Substitutions in a minibinder against a DUF7716 domain-containing protein

The target is a DUF7716 domain-containing protein from Pseudomonadota.

Target sequence: MQIVKKEKIKLSDFIVFVKNNIKIVKEDFCLYCENSDEPLSQDTWCYVDEYPTGDDNGNDVFSDFVVNNDLELLYYGEQFTDVINNVLMQEDEPDIYIIIEALNYYMENDDFLDFDK

Starting binder sequence: SKILTPEEKKIKSVKKDLIKLKRKIRFKIHLVKRWYSEAIEAYEDDLESGKLSEEDAKEKFERELEKIEKSKVKFVKEVEETYKEIVKKLLS

Co-folded model of the target and the binder:
Amino acid sequence: MQIVKKEKIKLSDFIVFVKNNIKIVKEDFCLYCENSDEPLSQDTWCYVDEYPTGDDNGNDVFSDFVVNNDLELLYYGEQFTDVINNVLMQEDEPDIYIIIEALNYYMENDDFLDFDK
Amino acid sequence: SKILTPEEKKIKSVKKDLIKLKRKIRFKIHLVKRWYSEAIEAYEDDLESGKLSEEDAKEKFERELEKIEKSKVKFVKEVEETYKEIVKKLLS
Repeated sequence: MQIVKKEKIKLSDFIVFVKNNIKIVKEDFCLYCENSDEPLSQDTWCYVDEYPTGDDNGNDVFSDFVVNNDLELLYYGEQFTDVINNVLMQEDEPDIYIIIEALNYYMENDDFLDFDK
Repeated sequence: SKILTPEEKKIKSVKKDLIKLKRKIRFKIHLVKRWYSEAIEAYEDDLESGKLSEEDAKEKFERELEKIEKSKVKFVKEVEETYKEIVKKLLS
């Protein structure tokens, strides 16, 4: 399963896409945004693009799209899908708000949100 | 909402900076891990394809490893500088 890269997408729409395809989505992407200082919401605009590479001088080289649009890295693909998988293991049909809460929790705590607590 | 004292505002700002630094470190570790995996896979593919000599495939692989190592060294320096700036802010 290939994800459309270099397009502006609402976080809520991207979450639904990944959740519905969780067993087949390739984790070879990174999630970017314009401002990483604010908590995520369903209306957050994000972008999917490639992992950065390294150059001969030790610089991280992001795609031209990321650089030209001054984007910031939010999640790498494995991390993003792991959070969603963790939510799905705890609740059969999680709503979007619970998933976003789990993503925000993970960003703050480097840990998965535990619903039974 | 609350009106924070200057010291409380500073502490809140420092906590945000530390969270961002922690996330940058986590991202870098995962990025480096991925780059090693990609370099190894590319080397294996080169050996199997036969399009490059074993010597040329190894040289290409070693060049990729050197790029990763330079990136790691540079990142460690950047983390140290960022941490010093955070400590300066806290102690100011």

Binding was never measured, and every structure and outcome described here is a computed prediction.

1. R23M replaces an arginine in the binder's first helix that rests against target Met107. The mutant is a better predicted binder and becomes the parent. Met23 keeps that contact and also reaches target Tyr106 and Asp110. Nearby, binder Ile19 now meets target Glu108, while binder Arg26 stops packing against target Asp110 but keeps its salt bridge. In this background, a flexible, uncharged side chain may settle more easily against the target's tyrosine and methionine.

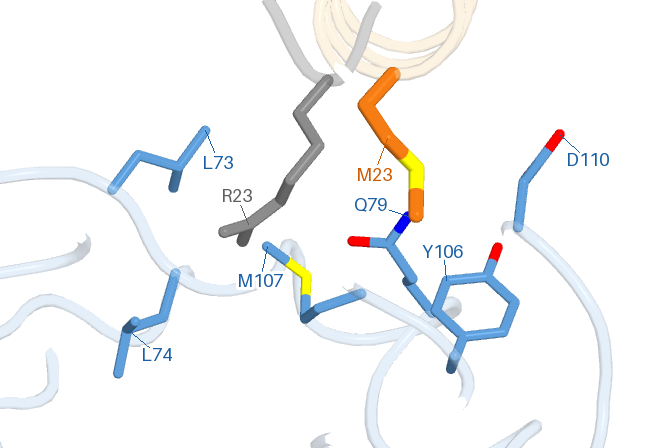
R23M, with the old side chain in gray, the new one in orange and target residues, including Tyr106, Met107 and Asp110, in blue. The close-ups each come from a single predicted structure, whose polar contacts are dashed; the description keeps to bonds found in a majority of the models.

2. H30P and K72M alter both helices. Binder His30 hydrogen-bonds to target Tyr51 and lies against Tyr76 and Glu78, whereas binder Lys72 has no stable partner on the target. This mutant ranks far worse than the parent. It cannot be placed on the target reliably. Proline lacks the backbone NH that a helix needs and is the likelier cause, although the two substitutions are not separated.

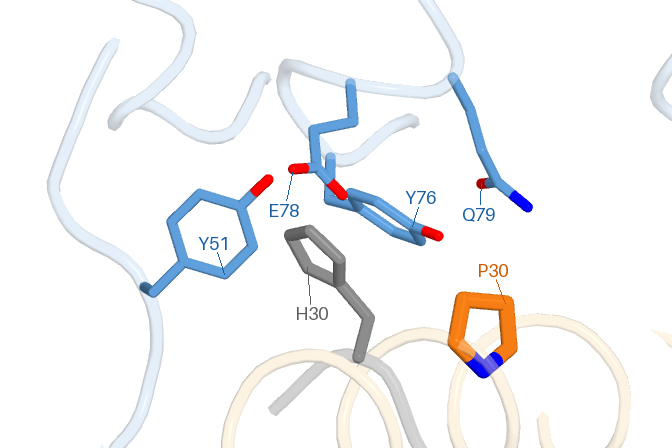
H30P beside target Tyr51, Tyr76, Glu78 and Gln79.

3. K22Y and K67T remove two binder lysines: Lys22 forms a salt bridge with target Asp110, and Lys67, in the second helix, lies along target Asp55 and Asp56. The result is a poorer predicted binder. Tyr22 still touches target Asp110 and hydrogen-bonds to it, while Thr67 reaches only Asp55. Both substitutions take positive charge away from acidic parts of the target, so either could account for the decline.

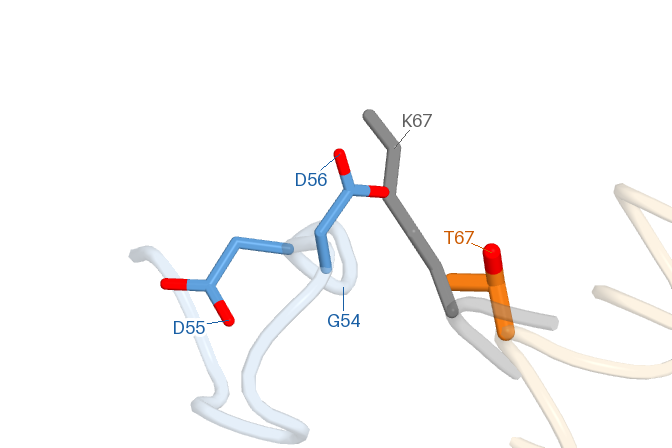
K67T with target Gly54, Asp55 and Asp56.

4. F27V and L31E change residues one turn apart on the first helix. Binder Phe27 sits among target Tyr51, Pro52, Leu73 and Tyr76, and binder Leu31 shares Tyr51 and Pro52. The pair ranks far worse, and no dependable binding arrangement emerges. Valine probably leaves this hydrophobic patch underfilled while glutamate brings a charge to it, but their individual costs are unknown.

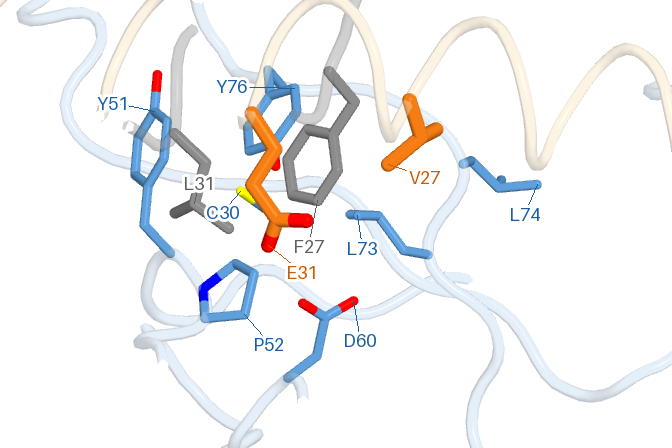
F27V and L31E near target Tyr51, Pro52, Leu73 and Tyr76.

5. K28I is combined with K74M. In the parent, binder Lys28 pairs with the charge of target Asp60, and binder Lys74 lies against target Gly58 and hydrogen-bonds to Asn59. The mutant is a far poorer predicted binder, with an uncertain position on the target. Neither new side chain can replace a lysine's amino group, so the loss of one or both polar links is a plausible cause.

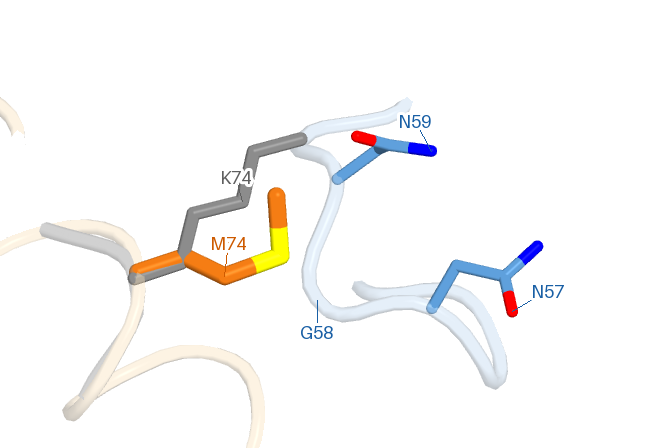
K74M, with the mutant laid onto the parent's pose, beside target Asn57, Gly58 and Asn59.

6. K74T changes only the binder lysine that meets target Gly58 and Asn59. It ranks far worse than the parent. Thr74 merely grazes target Asn57 and Gly58. On the other helix, binder Lys20 loses its salt bridge to target Asp37, and binder Phe27 loses contact with target Tyr51. Lysine's reach and hydrogen-bonding tip may together help seat the whole binder.

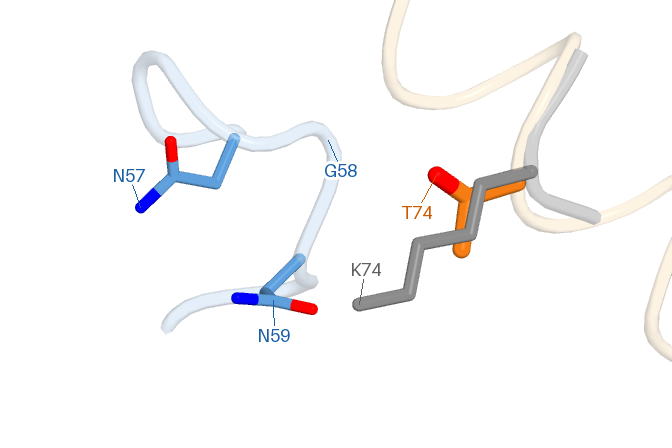
K74T with target Asn57, Gly58 and Asn59.

7. K28Y puts an aromatic ring in place of the binder lysine that forms a salt bridge with target Asp60. A far poorer predicted binder results. The model finds no trustworthy placement for it. Tyrosine, like isoleucine in mutant 5, offers the aspartate no positive charge, which suggests that this ion pair matters.

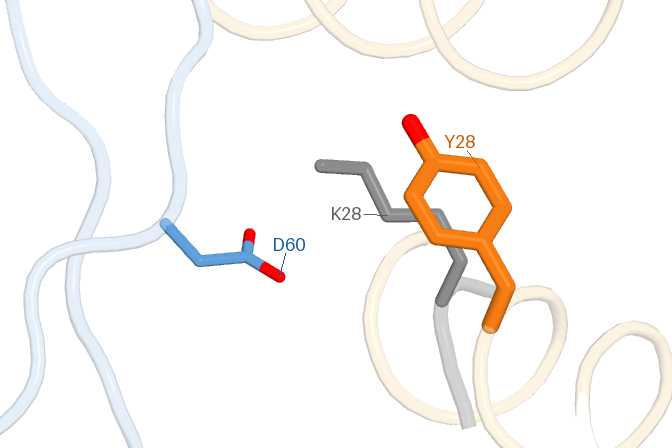
K28Y and target Asp60.

8. R26H shortens a binder side chain that leans on target Tyr76 and forms a salt bridge with Asp110. The mutant ranks worse. His26 makes only glancing contact with those two residues, and the bridge between binder Lys20 and target Asp37 disappears. The ring may shift how the helix sits, but the contacts do not establish which loss, if any, is responsible.

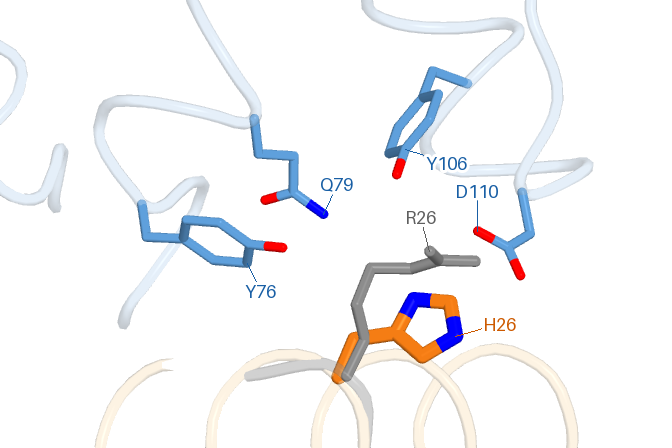
R26H among target Tyr76, Gln79, Tyr106 and Asp110.

9. F27H exchanges one ring for another where the binder meets target Tyr51, Pro52, Leu73 and Tyr76. Against the parent, it ranks far worse. The complex is too uncertain for new contacts to be assigned. Histidine is smaller and more polar than phenylalanine, so this patch appears to need hydrophobic bulk that aromatic character alone does not supply.

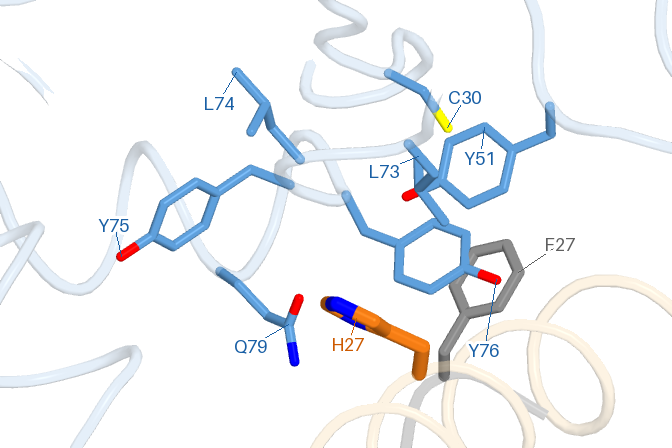
F27H near target Cys30, Tyr51, Leu73 and Tyr76.

10. H30L and R34L introduce leucines on successive turns. Binder His30 hydrogen-bonds to target Tyr51 and touches Tyr76 and Glu78, while binder Arg34 contacts target Asp28 and Tyr51. This is a far poorer predicted binder. Leu30 lies against target Tyr76, Glu78 and Gln79, and Leu34 against Tyr51 and Tyr76. Contacts appear elsewhere, including a salt bridge from binder Lys33 to target Glu78, but binder Lys20 and Phe27 lose target Asp37 and Tyr51, respectively. The added packing may fail to make up for specific polar links such as the histidine's hydrogen bond.

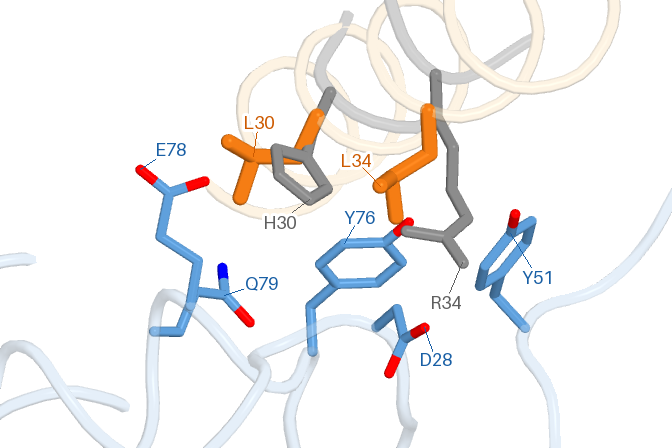
H30L and R34L with target Asp28, Tyr51, Tyr76, Glu78 and Gln79.

11. M23F is paired with R26D. Binder Met23 touches target Tyr106, Met107 and Asp110, and binder Arg26 contacts target Tyr76 and bridges to Asp110. The mutant ranks better, and both substitutions pass into the new parent. Phe23 lies against a different patch, target Leu73, Tyr76 and Gln79. Binder Phe27 gains target Cys30 and binder His30 hydrogen-bonds to target Glu78, although binder Ile19 leaves target Glu108. Asp26 sits near the like charge of target Asp110. Improved packing may outweigh that repulsion, but neither substitution can be credited alone.

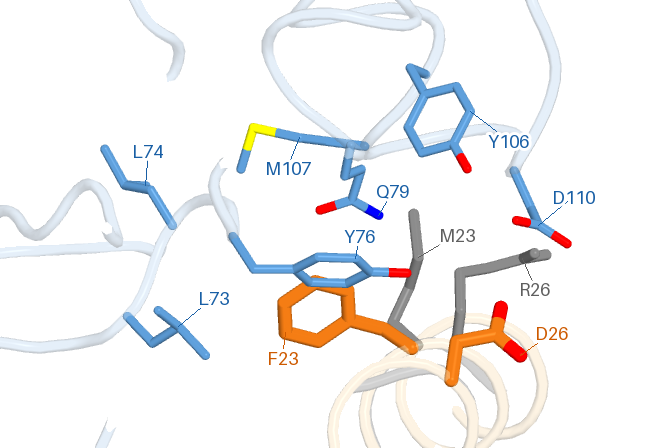
M23F and R26D near target Leu73, Tyr76, Gln79 and Asp110.

12. I19E and F23Y affect binder Ile19, now against target Asn109 and Asp110, and binder Phe23, against target Leu73, Tyr76 and Gln79. Together they give a far poorer predicted binder. Glu19 only brushes target Glu108, while Tyr23 hydrogen-bonds to target Gln79 and the backbone of Leu74. The glutamate may be repelled by the acidic stretch it faces, or the tyrosine's hydroxyl may draw the ring away from its former partners.

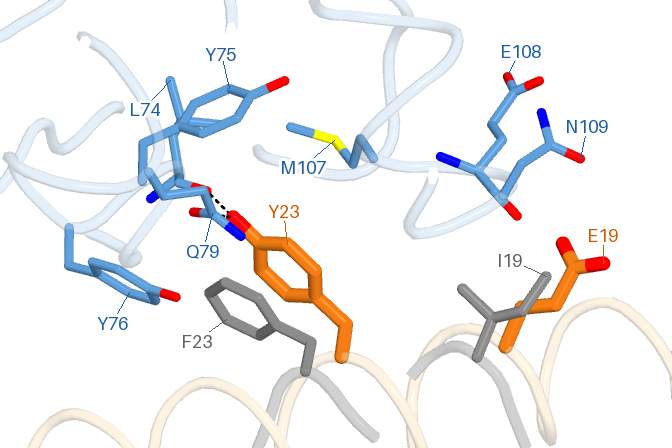
F23Y and I19E with target Leu74, Gln79, Glu108 and Asn109.

13. F27W and K74F place large rings on both helices. Binder Phe27 contacts target Cys30, Tyr51, Pro52, Leu73 and Tyr76, and binder Lys74 still meets target Gly58 and Asn59. The mutant ranks far worse and has no well-defined position on the target. Tryptophan may be too bulky for the patch, and phenylalanine cannot make the lysine's hydrogen bond. Either defect could be sufficient.

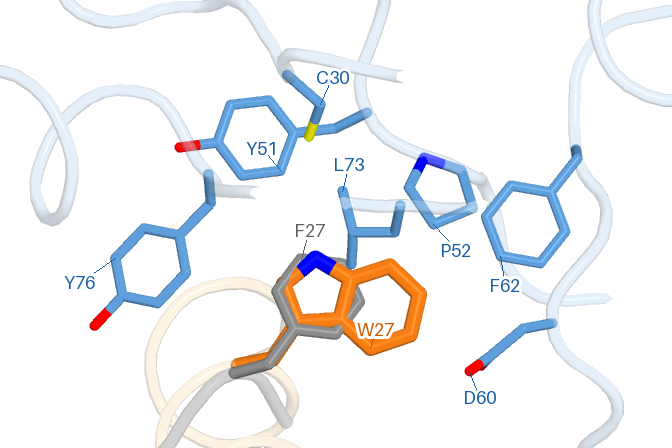
F27W among target Cys30, Tyr51, Pro52, Phe62, Leu73 and Tyr76.

14. S71T adds a methyl group to a serine in the binder's second helix that sits against target Gly58. The mutant is a poorer predicted binder than the parent. Thr71 hardly meets the glycine, and binder Lys67 loses contact with target Asp55. A branched side chain probably hinders the close approach of the helix to the target's backbone.

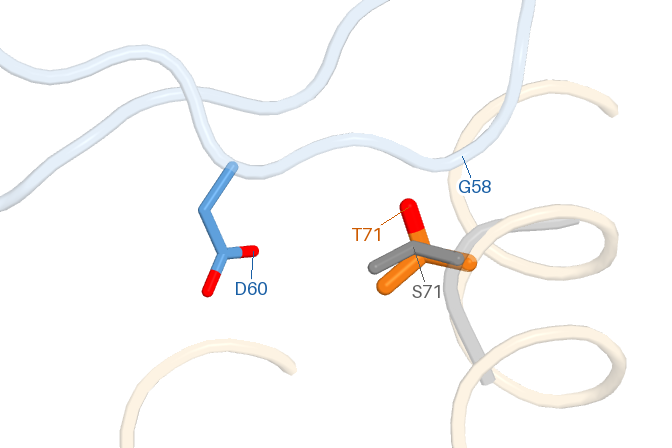
S71T beside target Gly58 and Asp60.

15. F23R and Y36R introduce two arginines. Binder Phe23 rests on target Leu73, Tyr76 and Gln79, whereas binder Tyr36 makes no lasting contact with the target. This mutant ranks better and becomes the parent. Arg23 hydrogen-bonds to the backbone of target Leu74 and touches Met107, and binder Ile19 regains target Glu108. Arg36 has no stable partner either. The backbone bond, absent from the starting design, may explain why arginine is acceptable here despite mutant 1. Added positive charge may also suit the acidic target, and the two contributions are unresolved.

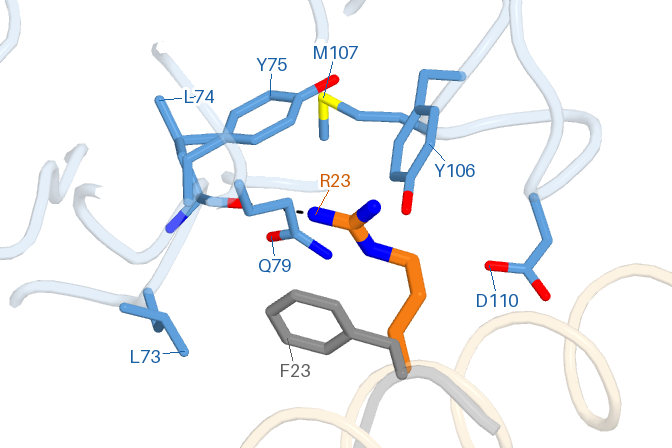
F23R near target Leu74, Tyr106, Met107 and Asp110.

16. K16E and F27M change binder Lys16, which only skims target Asp37, and binder Phe27, in its patch of target Cys30, Tyr51, Pro52, Leu73 and Tyr76. The outcome is a far poorer predicted binder. Glu16 has no consistent contact, and Met27 retains only target Leu73 and Tyr76, with a backbone hydrogen bond to the latter. Binder Leu31 trades target Tyr51 for Tyr76, and binder Lys20 loses target Asp37. Methionine probably covers the patch less well than a flat ring, and glutamate may repel the aspartate.

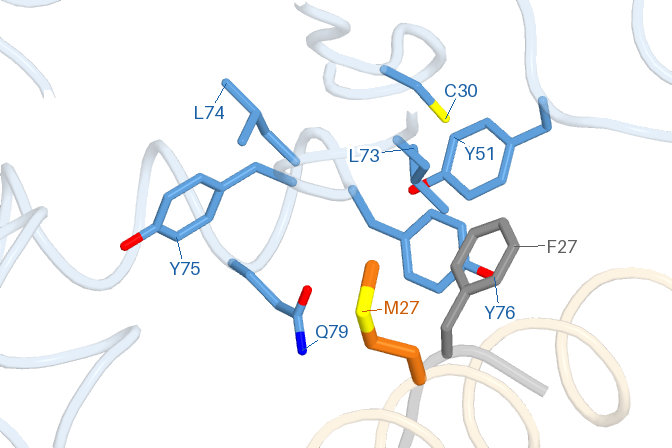
F27M with target Cys30, Tyr51, Leu73 and Tyr76.

Mutant 15 is the best design overall and ranks far better than the start. Because position 23 has returned to arginine, it differs from the start only by R26D and Y36R. Their direct contacts do not explain the gain, and neither is tested alone.

Final binder sequence: SKILTPEEKKIKSVKKDLIKLKRKIDFKIHLVKRWRSEAIEAYEDDLESGKLSEEDAKEKFERELEKIEKSKVKFVKEVEETYKEIVKKLLS

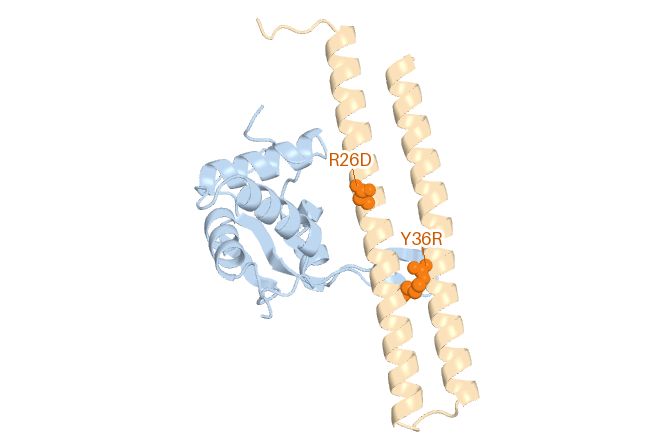
The final complex, with the target in pale blue, the binder in pale orange and side chains that differ from the start as orange spheres.

The predictions favor a binder that covers the target's hydrophobic patch around Tyr51, Pro52, Leu73 and Tyr76 with phenylalanine at position 27. Every mutant replacing it ranks far worse, although only histidine is tested alone. Binder Leu31, Arg34 and the hydrogen-bonding His30 extend this surface over target Tyr51, and binder Trp35, never varied, lies along target Pro52 to Gly54.

Around this center, the favored side chains are mostly long and positively charged. The evidence is clearest for binder Lys28 at target Asp60 and binder Lys74 at target Asn59, while binder Lys20, Lys22 and Lys67 face further aspartates. Position 71 does better with a small serine than with threonine, and isoleucine is retained at 19. Position 23 accepts methionine, phenylalanine or arginine depending on the accompanying substitutions, and position 26 can do without its salt bridge, although histidine there ranks worse.

The predictions weigh against removing the interface lysines and, on the evidence of paired substitutions, against proline in the first helix, leucines at both 30 and 34, and glutamate at 19 or 31.